The target was a resolvase/invertase-type recombinase catalytic domain-containing protein.

Target sequence: MQAPNVIGYVRCSEAGDVIEQEGNEVDVLANVIVYFQQIAVLIGESFGLEHFHEAQIQGKSLTVVCIPLNNEVVGVILNSRARVNEIVTQMRVILNIS

Starting binder, a nanobody (VHH), numbered sequentially like the target: QVQLQESGGGLVQPGGSLRLSCAASGDISSSSRVGWYRQAPGHQRELVAVKRKDGITYYTESVKGRFTISRDNARKMVYLQMNSLKPEDTAVYYCNARNVDFFGDFLNFTDYWGQGTQVTVSS

The two are predicted to dock like this:
């Protein structure tokens, strides 16, 4: 693997305060991740999903993933070639999400 | 490998102040963040304060305005100034340094923890 498929990572409180971040484009994601989570919750409720497990927005060059974590939200920026499901599965282990 | 050692805990009356110190055995200036956690008996360890590499701080709501995290990279020290202490602040306090990096396709955390220092707030 020549370059990492995980480009950026952000972790925010439910109030939107950035607890930690690393990588590229993280300021952009930090500014919007709480809204992304709120929209994902609304969509999930509209379809009766209760608690969404993750939400993804895939573009041409990047995929942005939102993962709820107790009273926090995690955002991840992946390049478009990433194996998203595999990365998210491993991140749940690292983040201690059951 | 970085080793962390906390000091400065003790017994204090409500409304009092304590300053916790954390000495690192190595350079922590490149760590993604440093922080303080606490654990009261019968409770899970909780995050108290973070100072990110870029200097931005985070505090859990119950300590906001009363606690201040700081770091001295030249001396390899992390501090937690605790003012207006309350009985609910009673806990073992742990210093933490975390590096976040990306190995191949995966997110990776490297955490360093101290052994903890007891803070007791009682009348």
């Amino acid at each position: 693997m020549q370059a990492p498929n995980v480009i950026g990572y952000v972790r925010c409180s439910e109030a939107g305060d950035v607890i930690e971040q690393e990588g590229n484009e993280v300021d952009v994601l930090a500014n919007v991740i709480v809204y992304f989570q709120q929209i994902a919750v609304l969509i999930g409720e509209s379809f009766g999903l209760e608690h969404f497990h993750e939400a993804q927005i895939q573009g041409k060059s990047l995929t942005v993933v939102c993962i709820p974590l107790n009273n926090e939200v995690v955002g991840v920026i992946l390049n478009s070639r990433a194996r998203v499901n595999e990365i998210v599965t491993q991140m749940r282990v690292i983040l201690n999400i059951s | 490998q970085v080793q962390l050692q906390e000091s400065g805990g003790g017994l204090v009356q409500p409304g009092g102040s304590l300053r916790l110190s954390c000495a690192a055995s190595g350079d922590i200036s490149s760590s993604s963040r440093v922080g303080w956690y606490r654990q009261a008996p019968g409770h899970q360890r909780e995050l108290v304060a973070v100072k990110r590499k870029d200097g931005i701080t985070y505090y859990t709501e119950s300590v906001k305005g009363r606690f201040t995290i700081s770091r001295d990279n030249a001396r390899k020290m992390v501090y937690l100034q605790m003012n207006s202490l309350k009985p609910e602040d009673t806990a073992v306090y742990y210093c933490n340094a975390r590096n976040v990096d990306f190995f191949g396709d995966f997110l990776n955390f490297t955490d360093y923890w101290g052994q903890g220092t007891q803070v007791t707030v009682s009348s």

All structures and effects on binding described here were computed, not measured.

The first variant combined the binder mutations R98->N and D105->Y, both in CDR3, and gave a large predicted loss against the starting design. Binder R98 had formed a salt bridge with target E20, while binder D105 had hydrogen-bonded to target N5 and paired with target R83. The variant could not be placed reliably on the target. Removing both charges plausibly contributed, but their effects could not be separated, and the starting design remained the incumbent.

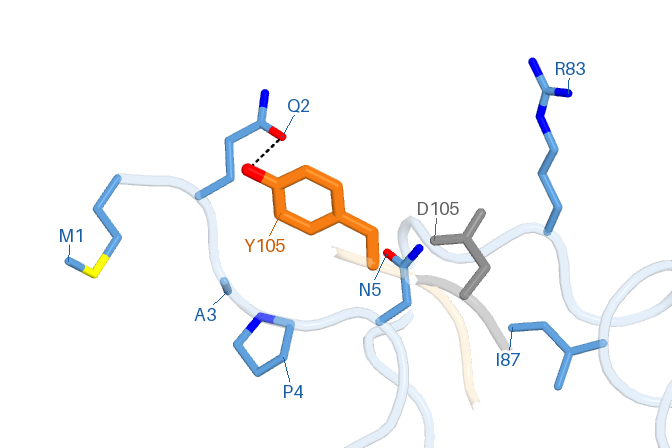
Binder D105->Y near target N5, R83 and I87, with the old side chain gray, the new one orange and target residues blue. Here and below, any dashes link polar atoms that lie close in one sampled model; the text counts only contacts that most of the models share.

Pairing K53->F in CDR2 with F109->Y in CDR3 was predicted to be very harmful. Binder K53 had made no consistent contact, whereas F109 had rested against target Y9, I94 and L95. A hydroxyl might suit that largely nonpolar patch poorly, but no dependable complex emerged and neither mutation was tested alone.

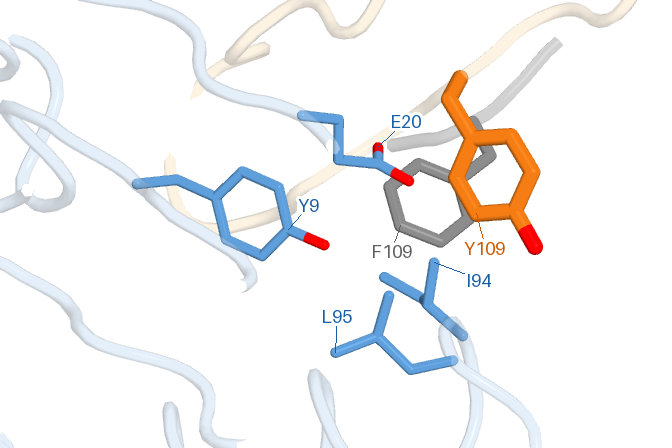
Binder F109->Y beside target Y9, I94 and L95.

G104->Y in CDR3 left predicted affinity about the same. The tyrosine preserved the backbone hydrogen bond to target N5, lay against that residue and hydrogen-bonded to target Q2. These additions may have been offset by the packing lost between binder V100 and target Y9, and between binder D105 and target N5 and I87. The mutation was not kept.

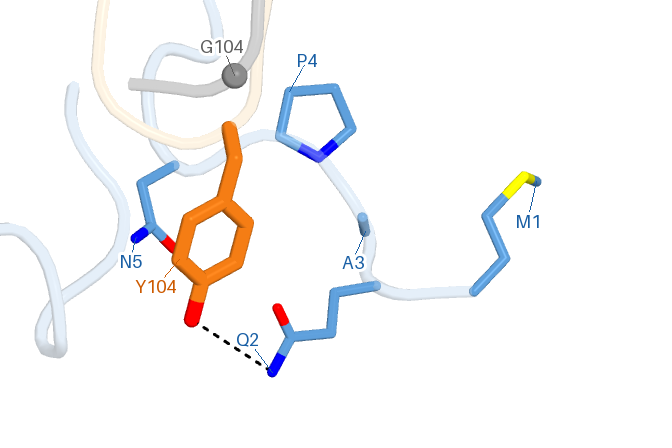
Binder G104->Y with target residues M1 to N5.

Predicted affinity decreased sharply with Y58->T in CDR2. The tyrosine had covered target S13, D17 and I19, and the much shorter threonine probably could not span that surface, although the variant's binding geometry was too uncertain to confirm this.

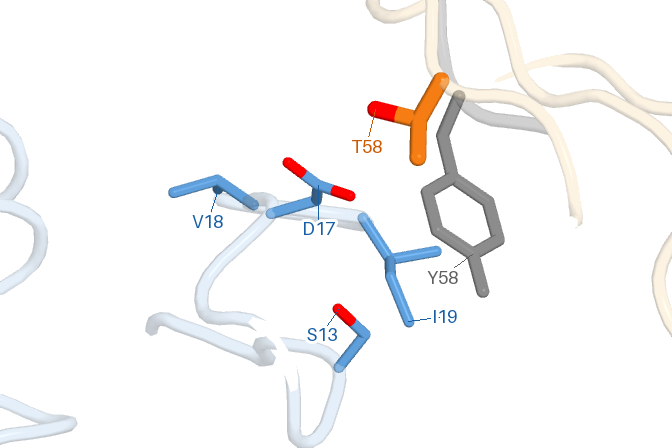
Binder Y58->T beside target S13, D17 and I19.

Together, S32->G in CDR1 and R52->D in CDR2 produced a predicted gain. Binder position 32 gave up its hydrogen bond to target E22, and position 52, previously against target V18 and Q21, now only grazed Q21. Binder V100 also lost contact with target Y9. In exchange, binder K53 formed a salt bridge with target E22, and binder D105 and L107 settled against target R83 and V6, respectively. The smaller side chains may have let the loops seat more favorably, though neither mutation could be credited alone. This variant became the incumbent.

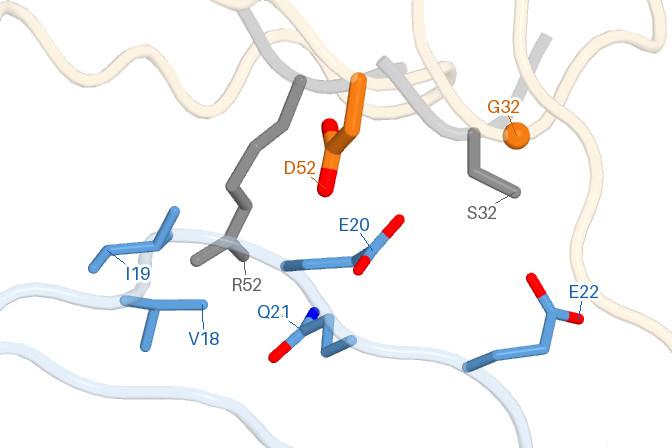
Binder R52->D and S32->G with target residues V18 to E22.

The CDR3 mutation F103->Y was expected to enhance affinity. Phenylalanine had only brushed target P4, whereas tyrosine lay against target M1. The slightly longer, more polar side chain appeared to reach the target's N-terminus better, although no hydrogen bond from its hydroxyl was evident. The mutation was carried forward.

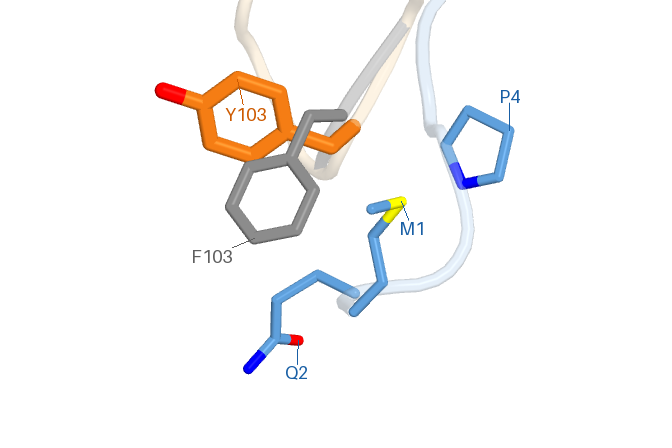
Binder F103->Y near target M1, Q2 and P4.

Introduced alone into this incumbent, D105->Y caused a large predicted loss. The aspartate had hydrogen-bonded to target N5, touched target A82 and held target R83 through both a salt bridge and a hydrogen bond to its backbone. Tyrosine instead leaned on target Q2 and N5, and the backbone bond between binder G104 and target N5 disappeared. Aromatic packing seemed a poor substitute for this polar network.

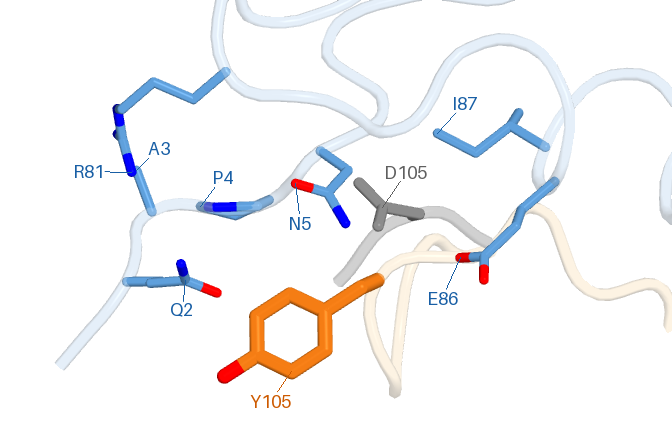
Binder D105->Y among target Q2, N5, R81, E86 and I87.

G104->Y, now made on the background of G32, D52 and Y103, was predicted to be very harmful. Glycine had formed backbone hydrogen bonds with target A3 and N5. Tyrosine again engaged target Q2 and kept the N5 bond, but the A3 bond was lost, as were the contacts of binder Y58 with target S13 and binder F109 with target M91. The starting design had no A3 bond to lose, which might explain why the same mutation had appeared harmless there.

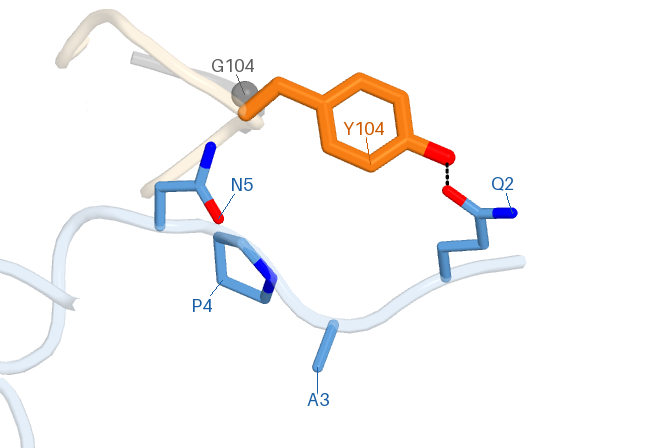
Binder G104->Y with target residues Q2 to N5.

With V100->A in CDR3, predicted affinity decreased greatly. Both residues touched target E22, so the direct contacts did not explain the result. However, binder F102 lost its packing against target G8 and Y9, and binder D105 lost its bond to the backbone of target R83. The branched valine may therefore have braced the loop for its neighbors.

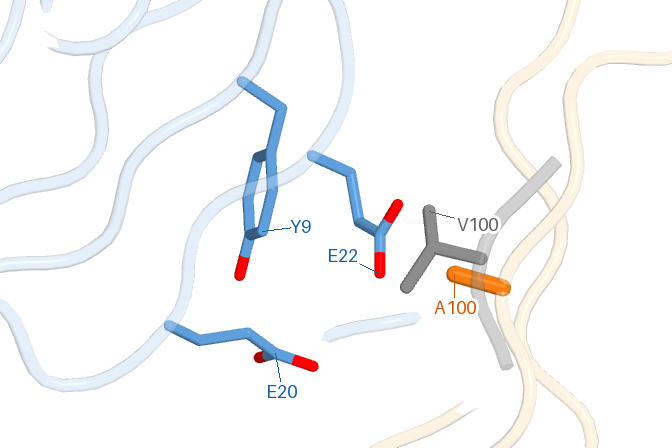
Binder V100->A near target Y9, E20 and E22.

F102->G, also in CDR3, was expected to reduce affinity severely. The ring had nestled among target V6, I7, G8, Y9, E22 and G23, with P4 alongside, and without it no reliable binding mode was found. Glycine would leave that space empty and probably loosen the loop.

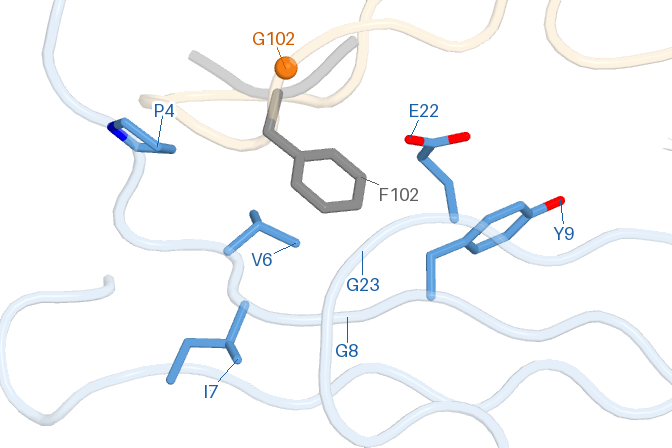
Binder F102->G, overlaid on the incumbent's pose, with target P4, V6 to Y9, E22 and G23.

A large predicted loss followed R33->Q in CDR1. Arginine had lain against target E20 and formed a salt bridge with it, while glutamine hydrogen-bonded to the backbone of target I19. Binder D105 also lost part of its hold on target R83. Pairing with the glutamate apparently outweighed any repulsion between binder R33 and nearby target R11.

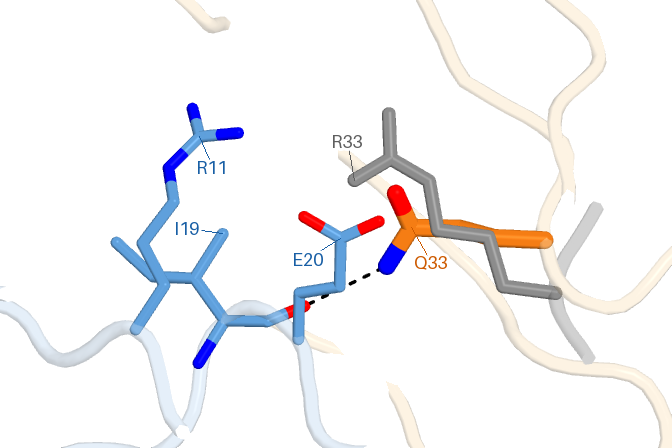
Binder R33->Q beside target R11, I19 and E20.

The F102->N variant showed a steep decrease in predicted affinity. Its position on the target was uncertain, so no new contacts could be assigned. A small polar amide presumably could not replace the broad surface that the ring had presented to target V6 through Y9, E22 and G23.

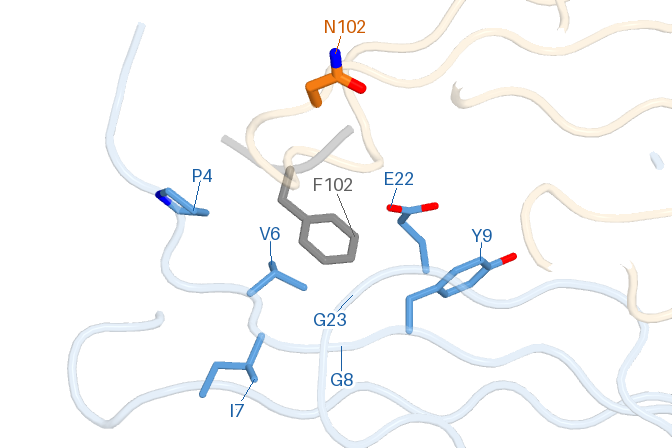
Binder F102->N, overlaid on the incumbent's pose, with target P4, V6 to Y9, E22 and G23.

D105->W was predicted to be strongly harmful. Like tyrosine, tryptophan rested on target Q2 and N5 and abandoned the aspartate's interactions with target A82 and R83. Hydrogen bonds from the backbones of binder G104 and L107 to target N5 and Q90, respectively, were also lost, suggesting that the bulky ring displaced the surrounding loop.

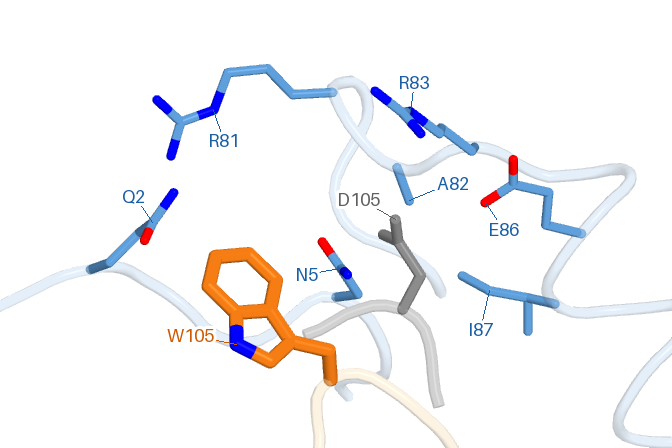
Binder D105->W among target Q2, N5, A82 and R83.

Combining D105->Y with F106->Y in CDR3 gave a predicted loss. Binder Y105 made only glancing contact with target Q2, N5, V6 and I87, and binder G104 again lost its bond to target N5. Binder Y106 kept the phenylalanine's contact with target Q90 and added I87, while binder L107 reached target I94. The penalty was milder than for D105->Y alone, hinting at partial compensation, but the incumbent stayed.

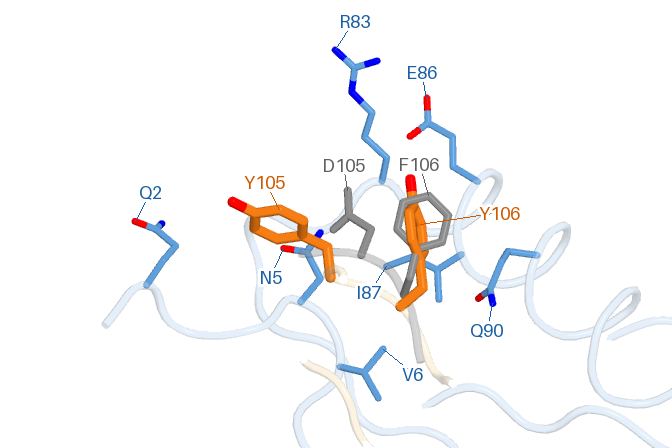
Binder D105->Y and F106->Y near target N5, R83, I87 and Q90.

For F102->D, the predicted loss was large, and no trustworthy complex was obtained. Aspartate removed the ring's packing and would have put a negative charge near target E22. Since neutral glycine and asparagine had also fared badly, the missing ring was the simpler explanation.

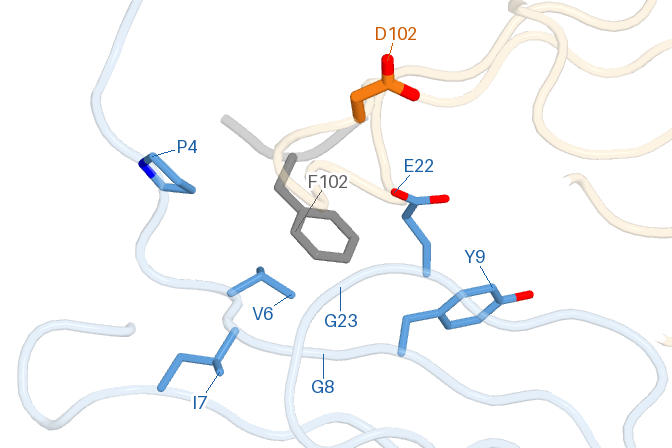
Binder F102->D, overlaid on the incumbent's pose, with target P4, V6 to Y9, E22 and G23.

Predicted affinity increased with L107->I in CDR3. Isoleucine retained leucine's contacts with target V6, Y9 and M91 and its backbone hydrogen bond to target Q90, and additionally reached target V76. Moving the branch point probably improved the fit to this hydrophobic patch without adding bulk. The variant became the incumbent.

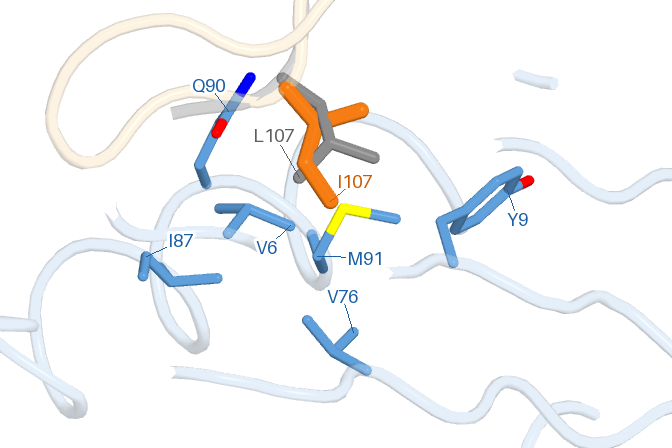
Binder L107->I among target V6, Y9, V76, Q90 and M91.

R98->M together with the reversion Y103->F was expected to reduce affinity. Methionine touched target E20 and removed a like charge near target R11, but could not reproduce the salt bridge to E20. Phenylalanine only skimmed target M1, Q2 and P4, where tyrosine had rested on M1. Packing was also lost between binder R33 and target E20, and between binder I107 and target Y9. The reversion undid an earlier predicted gain, so the contribution of R98->M remained unclear.

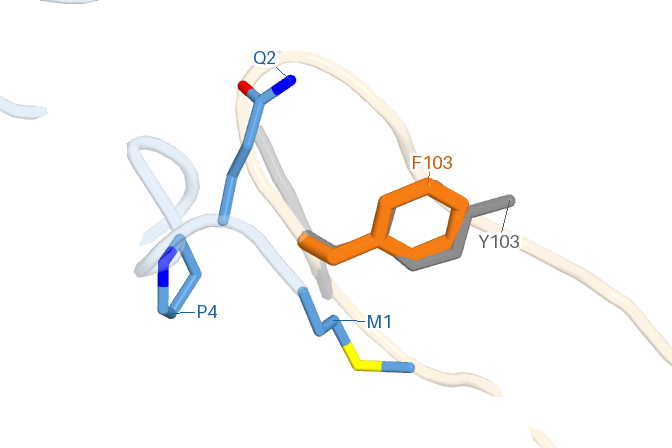
Binder Y103->F near target M1, Q2 and P4.

A variant carrying V50->I in CDR2 and F102->R gave a large predicted loss. Isoleucine firmed up valine's marginal contact with target I19. Arginine lay along target P4, E22 and G23 and hydrogen-bonded to the backbone of target V6 and I7, but lacked the ring's packing against V6 through Y9. Binder D105 also loosened its hold on target R83. The other substitutions at binder position 102 made arginine the likelier cause, although V50->I was never tested alone.

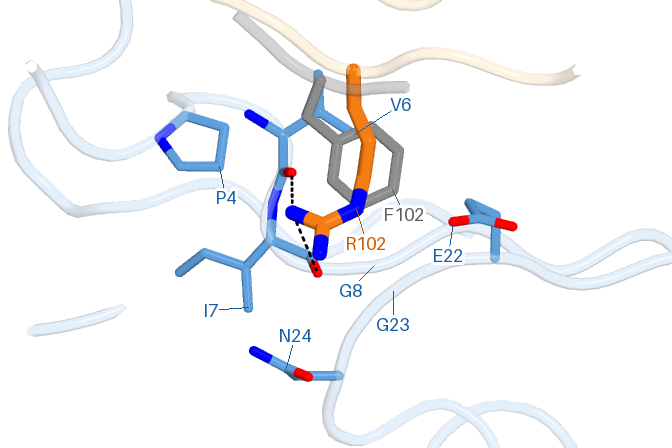
Binder F102->R among target P4, V6, I7, E22 and G23.

The best design overall carried S32->G, R52->D, F103->Y and L107->I. It represented a large predicted gain over the starting design, and its interface was modelled with confidence.

Final binder sequence: QVQLQESGGGLVQPGGSLRLSCAASGDISSSGRVGWYRQAPGHQRELVAVKDKDGITYYTESVKGRFTISRDNARKMVYLQMNSLKPEDTAVYYCNARNVDFYGDFINFTDYWGQGTQVTVSS

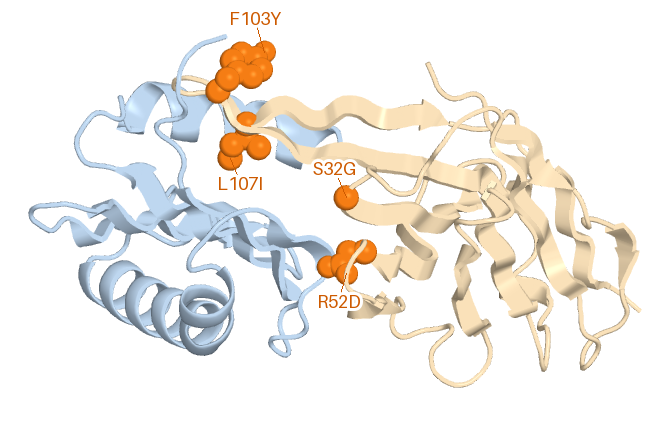
The whole final complex, with the target pale blue, the binder pale orange and side chains that differ from the start as orange spheres.

The predictions favored a binder whose CDR3 fitted closely against the target's N-terminal segment and the helix bearing I87, Q90, M91 and I94. Binder position 102 called for phenylalanine, 107 preferred isoleucine against target V6, Y9, V76 and M91, and 103 preferred tyrosine against target M1. Binder V100 appeared to support this loop, while F106 and F109, never mutated alone, supplied aromatic contacts with the helix. Glycine at binder position 104 allowed backbone pairing with target A3 and N5. Aspartate at 105 hydrogen-bonded to target N5 and the R83 backbone, although its salt bridge was absent from the final model.

Around this core, the favored design placed binder Y58 over target S13, D17 and I19, and met the target's acidic residues with positive side chains: binder R33 and R98 at target E20, K53 at target E22, and framework K64 at target D17. Of these charges, only R33 was tested in isolation. Glycine at binder position 32 and aspartate at 52 were favored as a pair. The predictions argued against small or polar replacements for binder F102, shortening Y58 or V100, neutralizing R33, and placing bulky aromatics at 105 or, once its backbone had paired with target A3, at 104.